Engineer: The target is a DUF4258 domain-containing protein from Armatimonas, possibly just one domain of it: MVLQQCDVFSEMGFQKTVHFERRQVQRGIRDQVVILALKFGRRFYEKGGDRVFFLGRRQLPQGIAPQLADRAQGTAVVVSADGSLITTFRNPDFSKTLRHRQ

The starting design is a 93-residue minibinder: EEVSLRGFRRFFYGLAADAFRMLDEEDIEAIVRKSKSPSFAMAIFEDAAEEYRRVRGSGSKKARKIKKFLKIFFRVYREKRPDYKEDFEFFEF

Here is the predicted structure of the unmutated complex.
């Protein structure tokens, strides 16, 4: 609560959960990557308003540093309808899976 | 860039089938607990179940991993959302 005015996620209408933060650390997914996914990611909606933001190569802004692009590509952020950041993970091959799934 | 519920299910089908090693029991619990509606959790389960039906009987590592994922998902869902357990009555592991 004390950090809300400096918290970019709160300004975007999102709140981190403890689980989300743990998964960021365990999976090496930095805040700047999460922000990219939330701003530029493909949005997948379901009936209850939950969302998944997927940051594929085509969603990355032009001029992004190649090293950041490599870390960010394939990141998924799962968000509840109320704006809670539930979990995040990275699968750099996911675009191939979605495109070529059997 | 916005995708319908059908597109959402296809997305999670890929996650369950190919990235299930990236999602553990705590991820499943967090998703199931935080979902406002059971349709989100059911979409994940149904998409993984569909892939399992395609690959079961092969004896592959993929088939075994998906089966384990489905059993964990079913257990967590039943424990945390008993109001919707009816949706799982048709599925056999």
């Amino acid at each position: 609560m004390v950090l809300q005015q400096c918290d970019v996620f709160s300004e975007m209408g999102f709140q981190k959960t403890v689980h989300f933060e743990r998964r960021q650390v365990q999976r090496g997914i930095r805040d700047q990557v999460v922000i990219l996914a939330l701003k530029f990611g493909r949005r997948f909606y379901e009936k209850g308003g939950d969302r998944v933001f997927f940051l594929g190569r085509r969603q990355l802004p032009q001029g992004i540093a190649p090293q950041l692009a490599d870390r960010a590509q394939g990141t998924a952020v799962v968000v509840s309808a109320d704006g809670s950041l539930i979990t995040t993970f990275r699968n750099p091959d996911f675009s191939k899976t979605l495109r070529h799934r059997q | 860039e916005e995708v319908s519920l059908r597109g959402f299910r296809r997305f999670f089908y890929g996650l369950a089938a190919d990235a299930f090693r990236m999602l553990d029991e705590e991820d499943i619990e967090a998703i199931v607990r935080k979902s406002k509606s059971p349709s989100f959790a059911m979409a994940i389960f149904e998409d993984a179940a569909e892939e399992y039906r395609r690959v079961r009987g092969s004896g592959s590592k993929k088939a075994r991993k998906i089966k384990k994922f489905l059993k964990i998902f079913f257990r967590v869902y039943r424990e945390k959302r008993p109001d919707y357990k009816e949706d799982f009555e048709f599925f056999e592991f």

Where does it sit?

Analyst: Its first and third helices lie against target strands carrying F44, V52, F54, V78 and F89. Its second helix and the preceding loop meet a basic patch formed by target H19, R22, R23 and R27. Every structure and outcome here is a model prediction, and experiments might show otherwise.

Engineer: The first candidate changes the binder with E2R, D27E and S39V. E2 rests on target Y45, and S39 hydrogen-bonds to target E46. D27 hydrogen-bonds to target H19 and T87 and forms salt bridges with R23 and R27. Is binding tightened or loosened?

Analyst: Loosened, by the look of the prediction, with no reliable placement of the binder. Glutamate keeps the charge but may be too long for D27's network, though either other change could be responsible. The starting design remains the reference, our best so far.

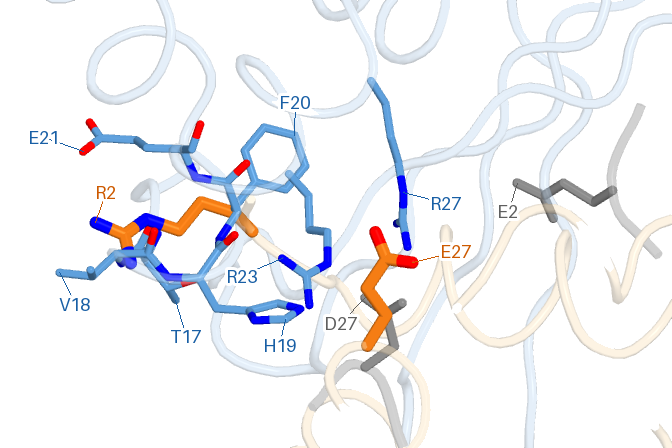
D27E and E2R on the earlier pose, with target H19, R23 and R27 among the residues drawn; old side chains are gray, new ones orange and the target's blue. Only one of the repeated predictions is pictured each time, with dashes for its possible hydrogen bonds; the text goes by what most predictions agree on, which may be fewer bonds.

Engineer: Next are E1A, A19Y and D27G. E1 has a backbone hydrogen bond to target R43, A19 has no lasting contact, and D27 holds that polar network. Does the binder bind more or less avidly?

Analyst: Far less avidly, the model suggests, and its position is uncertain. Glycine removes the carboxylate and tends to destabilize helices, a plausible cause, although the changes aren't separated.

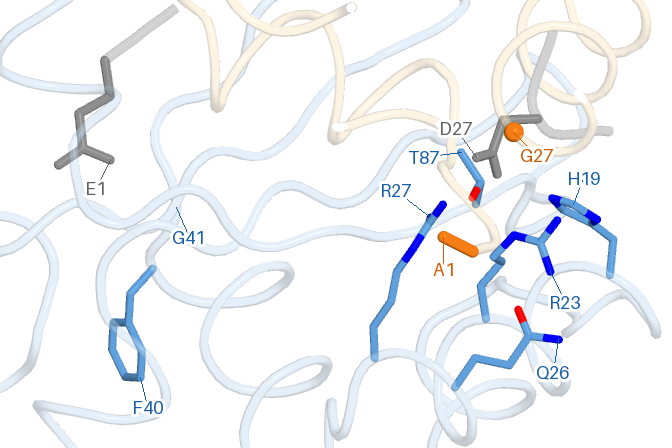
D27G and E1A on the earlier pose, with target H19, R23, R27 and T87.

Engineer: Do E26R and F40L reduce affinity? Binder E26 pairs with target R22 and R23, while F40 lies against target E46, D50, V52 and V78.

Analyst: No, predicted affinity seems steady, so the reference stays. Binder R26 sits near the like charge of target R22, and L40 keeps E46 and D50 but loses the valines. The contacts don't explain why this is tolerated.

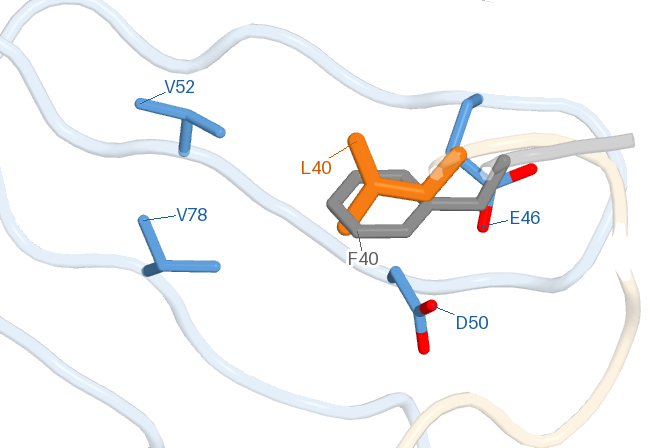
F40L with target E46, D50, V52 and V78.

Engineer: Tell me whether F8Y, F12D and I72T gain or lose affinity. In the first helix, F8 touches target F44, E46 and V52, and F12 touches V52. I72, in the fourth helix, has no regular partner.

Analyst: The candidate gains predicted affinity and becomes the reference. The binder repositions: D12 forms a salt bridge with target R42 and leans on F44, Y8 grazes Y45, and T72 stays out of contact. Binder L15 also reaches target F44. The new charge pair may help, but no change is isolated.

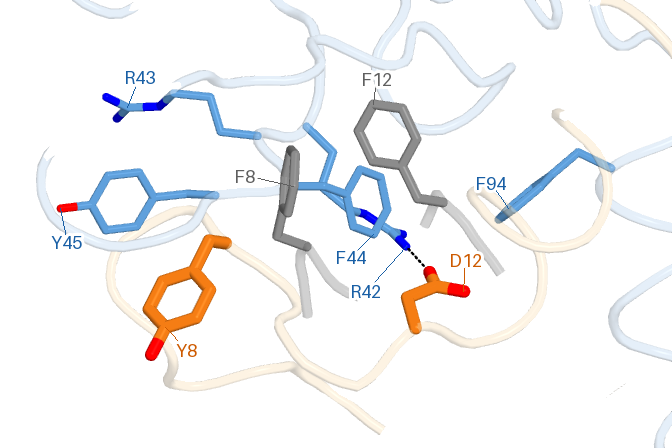
F8Y and F12D, with the old binder on the new pose, beside target R42, F44 and Y45.

Engineer: Do E51R and R54N weaken or strengthen binding? Both positions are in the binder's third helix, without sustained target contact.

Analyst: Neither; predicted binding is steady, and we keep the reference. The new side chains don't engage the target either, which probably explains it, though binder Y8 picks up target R43 and R51.

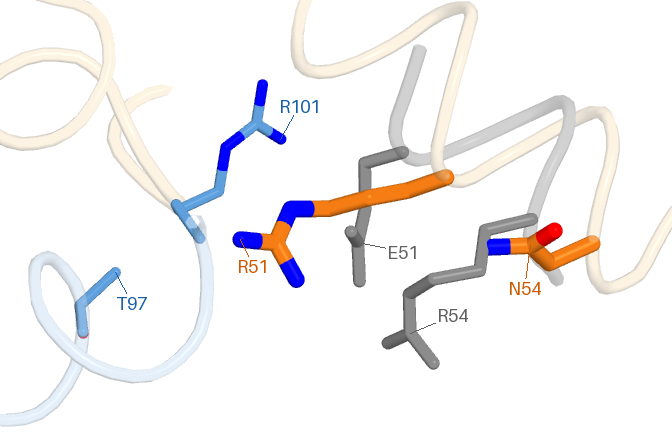
E51R and R54N, with the old binder on the new pose, and target T97 and R101.

Engineer: Now E1M, L23W and S37A, all in binder loops. E1 is currently unengaged, L23 rests on target F89, and S37 hydrogen-bonds to target E46. Tightened or loosened?

Analyst: Greatly loosened in the prediction, with no dependable bound arrangement. Tryptophan may be too bulky beside target F89, and alanine lacks serine's hydroxyl. Either could contribute.

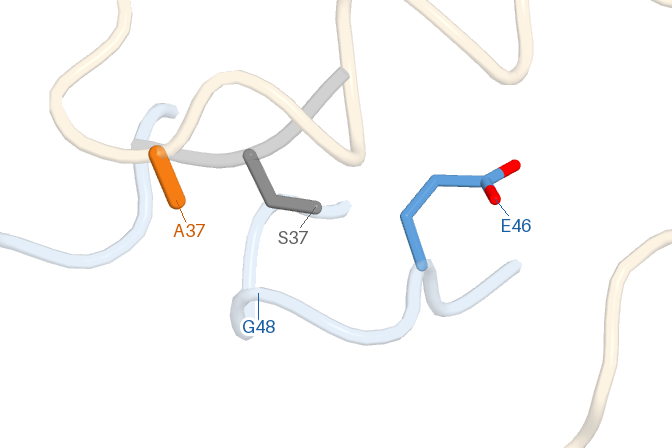
S37A with target E46 and G48.

Engineer: Take D24N alone. That loop aspartate forms a salt bridge with target R23. More or less avid?

Analyst: Much less avid, it seems from the model, which can't place the binder with confidence. Asparagine has nearly aspartate's shape but is neutral, so the negative charge probably matters here.

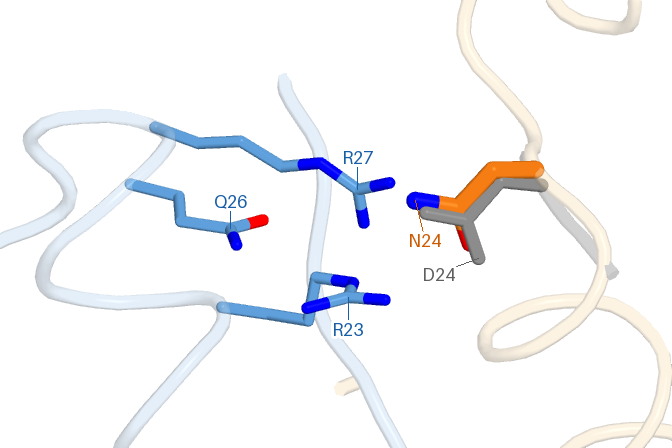
D24N on the earlier pose, with target R23, Q26 and R27.

Engineer: Does L23I reduce affinity? The leucine sits against target F89.

Analyst: No, computed affinity holds, and the reference is unchanged. Isoleucine keeps that contact, presumably because it offers a hydrophobic side chain of the same size.

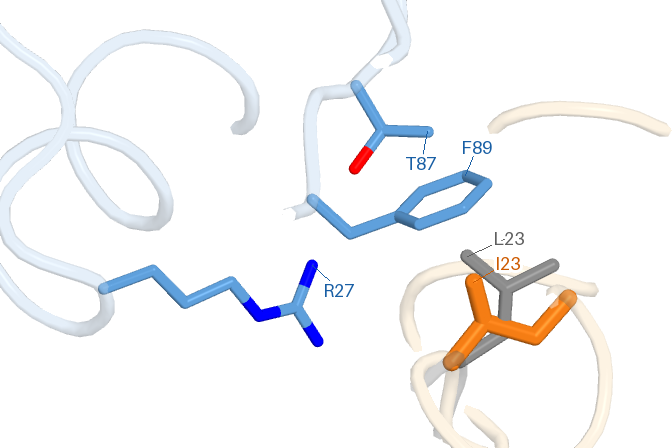
L23I with target R27, T87 and F89.

Engineer: Does F11P gain or lose affinity? In the reference, this first-helix phenylalanine no longer has a consistent target partner.

Analyst: It gains a great deal of predicted affinity and is the new reference. P11 only brushes target R42 and F44, but the binder resettles. Its D12 and A16 make backbone-mediated hydrogen bonds with target Y45, and L15 lies against that tyrosine, while the S35 bond to target D50 is lost. Proline may reshape the start of the helix, so the benefit is probably indirect.

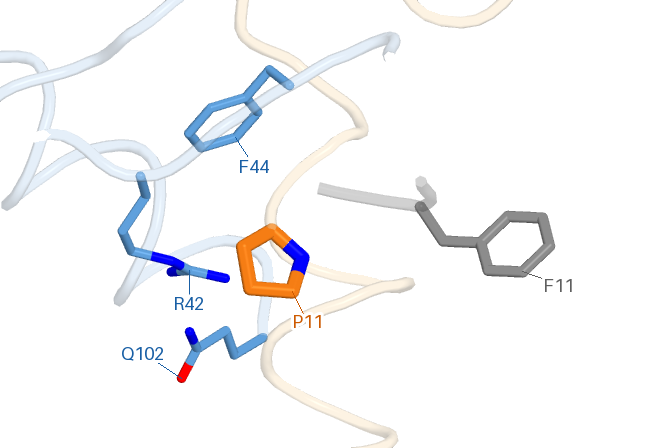
F11P, with the old binder on the new pose, beside target R42, F44 and Q102.

Engineer: Next come D18Q, E26N and K36H. D18 touches target F94 and T97, and E26 pairs with target R23. K36 contacts target A81, with a salt bridge to D82 and a backbone bond to D50. Weaker or stronger?

Analyst: Weaker, by prediction. Q18 and N26 make only glancing contacts. H36 keeps target D50 and A81 and adds G48, but the salt bridges go, and the binder moves off those Y45 contacts. Since an earlier candidate tolerated E26R, I wouldn't blame that lost charge alone.

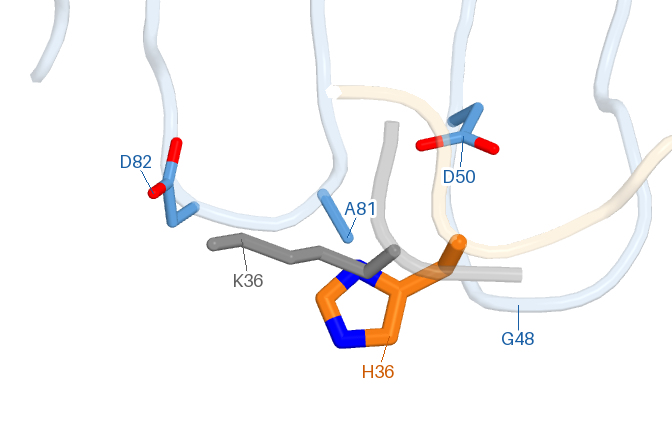
K36H with target G48, D50, A81 and D82.

Engineer: What about P11H, G14W and L15W? P11 skims target R42 and F44, and G14 skims Y45, F94 and R101. L15 lies against target F44, Y45, V52 and F94, with a backbone bond to Y45. Tightened or loosened?

Analyst: Sharply loosened, as modelled. H11 makes no lasting contact, W14 meets target F94 and L98, and W15 spreads over target F44, V52, F54, A76, F89 and F94. Yet the binder shifts and loses its bonds to Y45. The large rings or the loss of proline may displace the helix despite that broad packing.

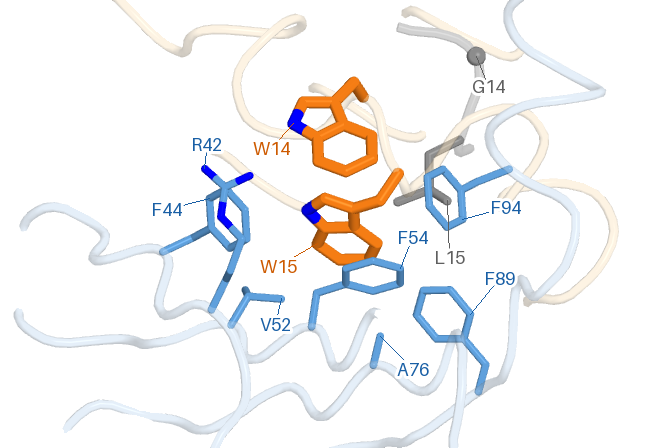
L15W and G14W, with the old binder on the new pose, beside target F44, V52, F54, F89 and F94.

Engineer: Consider R10S and A16L. R10 has no stable partner, and A16 has its backbone bond to target Y45. More or less avid?

Analyst: Less avid, the model indicates. S10 is unengaged, while L16 reaches target F44, V52 and F54. Binder L15 trades target Y45 and V52 for T97 and L98, and D12 loses its Y45 bond. Those losses may outweigh the new packing, or R10S may carry its own cost.

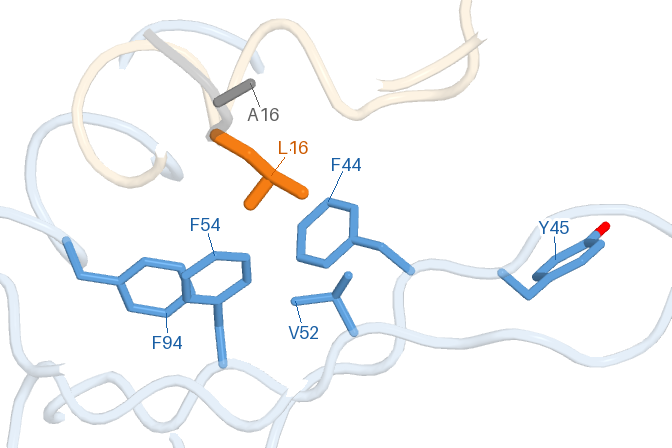
A16L with target F44, Y45, V52, F54 and F94.

Engineer: Do G7A, M22F and L23V reduce affinity? G7 has no regular contact. M22 touches target F89 and R90 and bonds through its backbone to R27, while L23 touches F89.

Analyst: Yes, predicted affinity falls steeply. A7 remains unengaged, F22 adds target N91 and P92, and V23 retains F89. However, the binder shifts, and its D12 and A16 lose their bonds to target Y45. The rigid ring might force that move, but the cause isn't isolated.

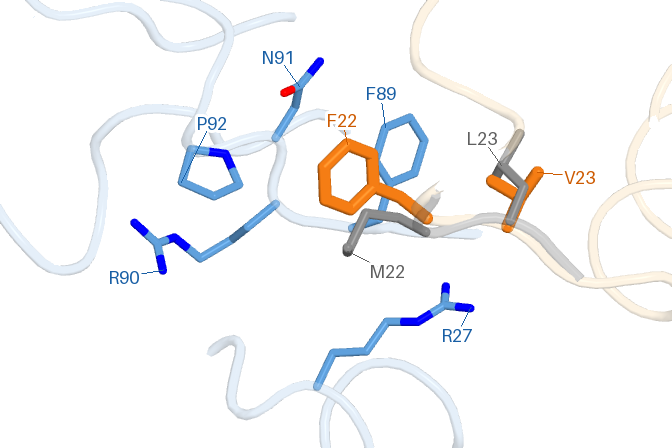
M22F and L23V with target R27, F89, R90, N91 and P92.

Engineer: Do M22Y, D24W and A43V gain or lose affinity? M22 has those same contacts, D24 pairs with target R23, and third-helix A43 rests on target Y45.

Analyst: They lose much of the predicted affinity, leaving no trustworthy pose. Given D24N, removing that charge is the leading suspect, though another ring at binder position 22 may add to the loss.

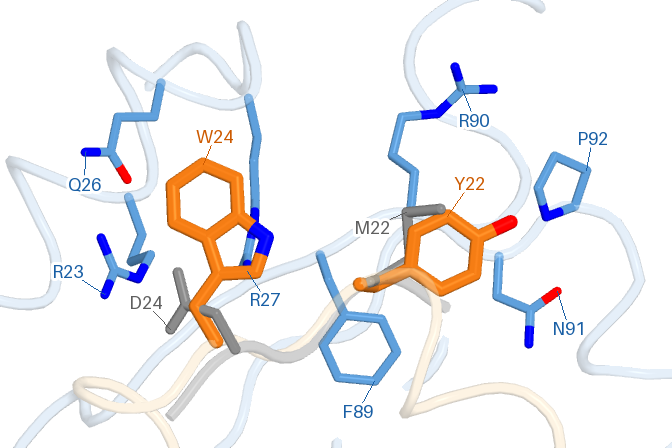
M22Y and D24W with target R23, R27, F89 and P92.

Engineer: Now A16L, D18L and A43N. A16 bonds to target Y45, D18 touches target F94 and T97, and A43 touches Y45. Do they weaken or strengthen binding?

Analyst: They strengthen predicted binding, giving a new reference. L16 again meets target F44, V52 and F54, L18 has no firm contact, and N43 stays against Y45. The binder shifts so that its L15 and A19 engage target N91, and F20 meets target F89. A16L also appeared in a losing candidate, so its value probably depends on the accompanying changes.

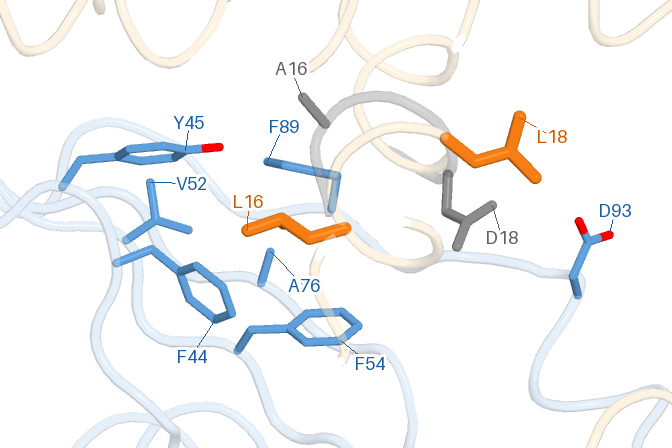
A16L and D18L, with the old binder on the new pose, beside target F44, V52, F54 and D93.

Engineer: With L16F and D24N, is binding tightened or loosened? L16 lies on target F44, V52 and F54, and D24 now pairs with target R23 and R27.

Analyst: Heavily loosened in the model, with the binder's placement unresolved. D24N did this alone on an earlier reference, so we learn little about phenylalanine at position 16.

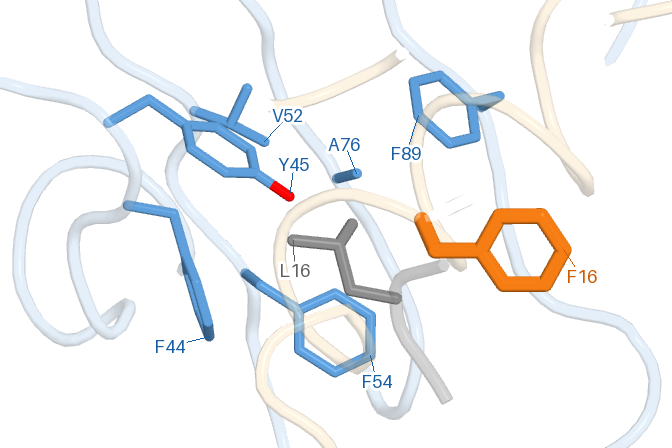
L16F on the earlier pose, with target F44, Y45, V52, F54 and F89.

Engineer: And L15G with F74S? L15 touches target F54 and F94 and has a backbone bond to N91. F74, in the fourth helix, has no persistent target contact. More or less avid?

Analyst: More avid, according to the prediction, so this becomes the reference. G15 keeps the bond to target N91, S74 stays out of contact, and binder L16 adds target Y45 and F89. Removing a side chain may let its neighbor settle closer, though F74S could contribute.

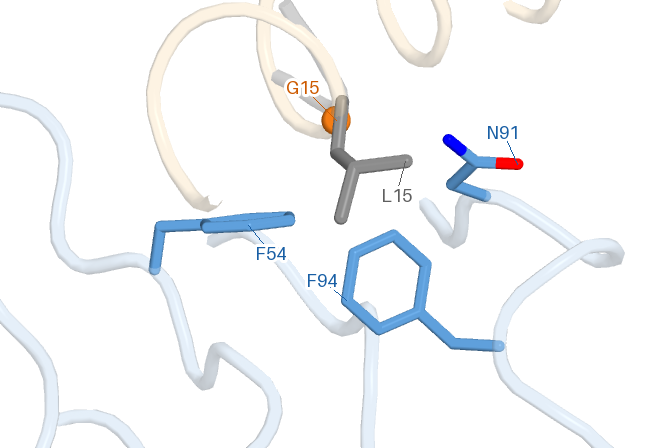
L15G with target F54, N91 and F94.

Engineer: Which design is best overall?

Analyst: That one, with a confidently modelled interface and far better predicted binding than the start. It carries F8Y, F11P, F12D, L15G, A16L, D18L, A43N, I72T and F74S: EEVSLRGYRRPDYGGLALAFRMLDEEDIEAIVRKSKSPSFAMNIFEDAAEEYRRVRGSGSKKARKIKKFLKTFSRVYREKRPDYKEDFEFFEF

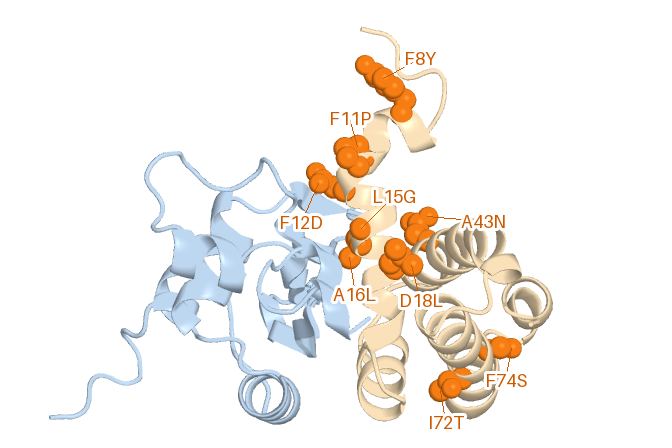
The final complex, with the target pale blue, the binder pale orange and side chains that differ from the start as orange spheres.

Engineer: What does this target want from a binder?

Analyst: The predictions favor acidic side chains facing target R23 and R27. The clearest case is binder D24. D27, which also bonds to target H19 and T87, looks worth keeping, though it never changes alone. Binder E26 seems more negotiable.

On the target's strands, they favor hydrophobic packing: binder L16 against F44, Y45, V52, F54 and F89, binder F40 against Y45, V52 and V78, and leucine or isoleucine at position 23 against F89. Proline at binder position 11 is the single change with the clearest predicted benefit, and glycine suits position 15 alongside L16.

They argue against neutralizing D24 and, less certainly, against large rings at binder positions 14, 15, 22 and 23, which appear only in combined changes. Extra contact seems to help only when the rest of the binder can still sit well.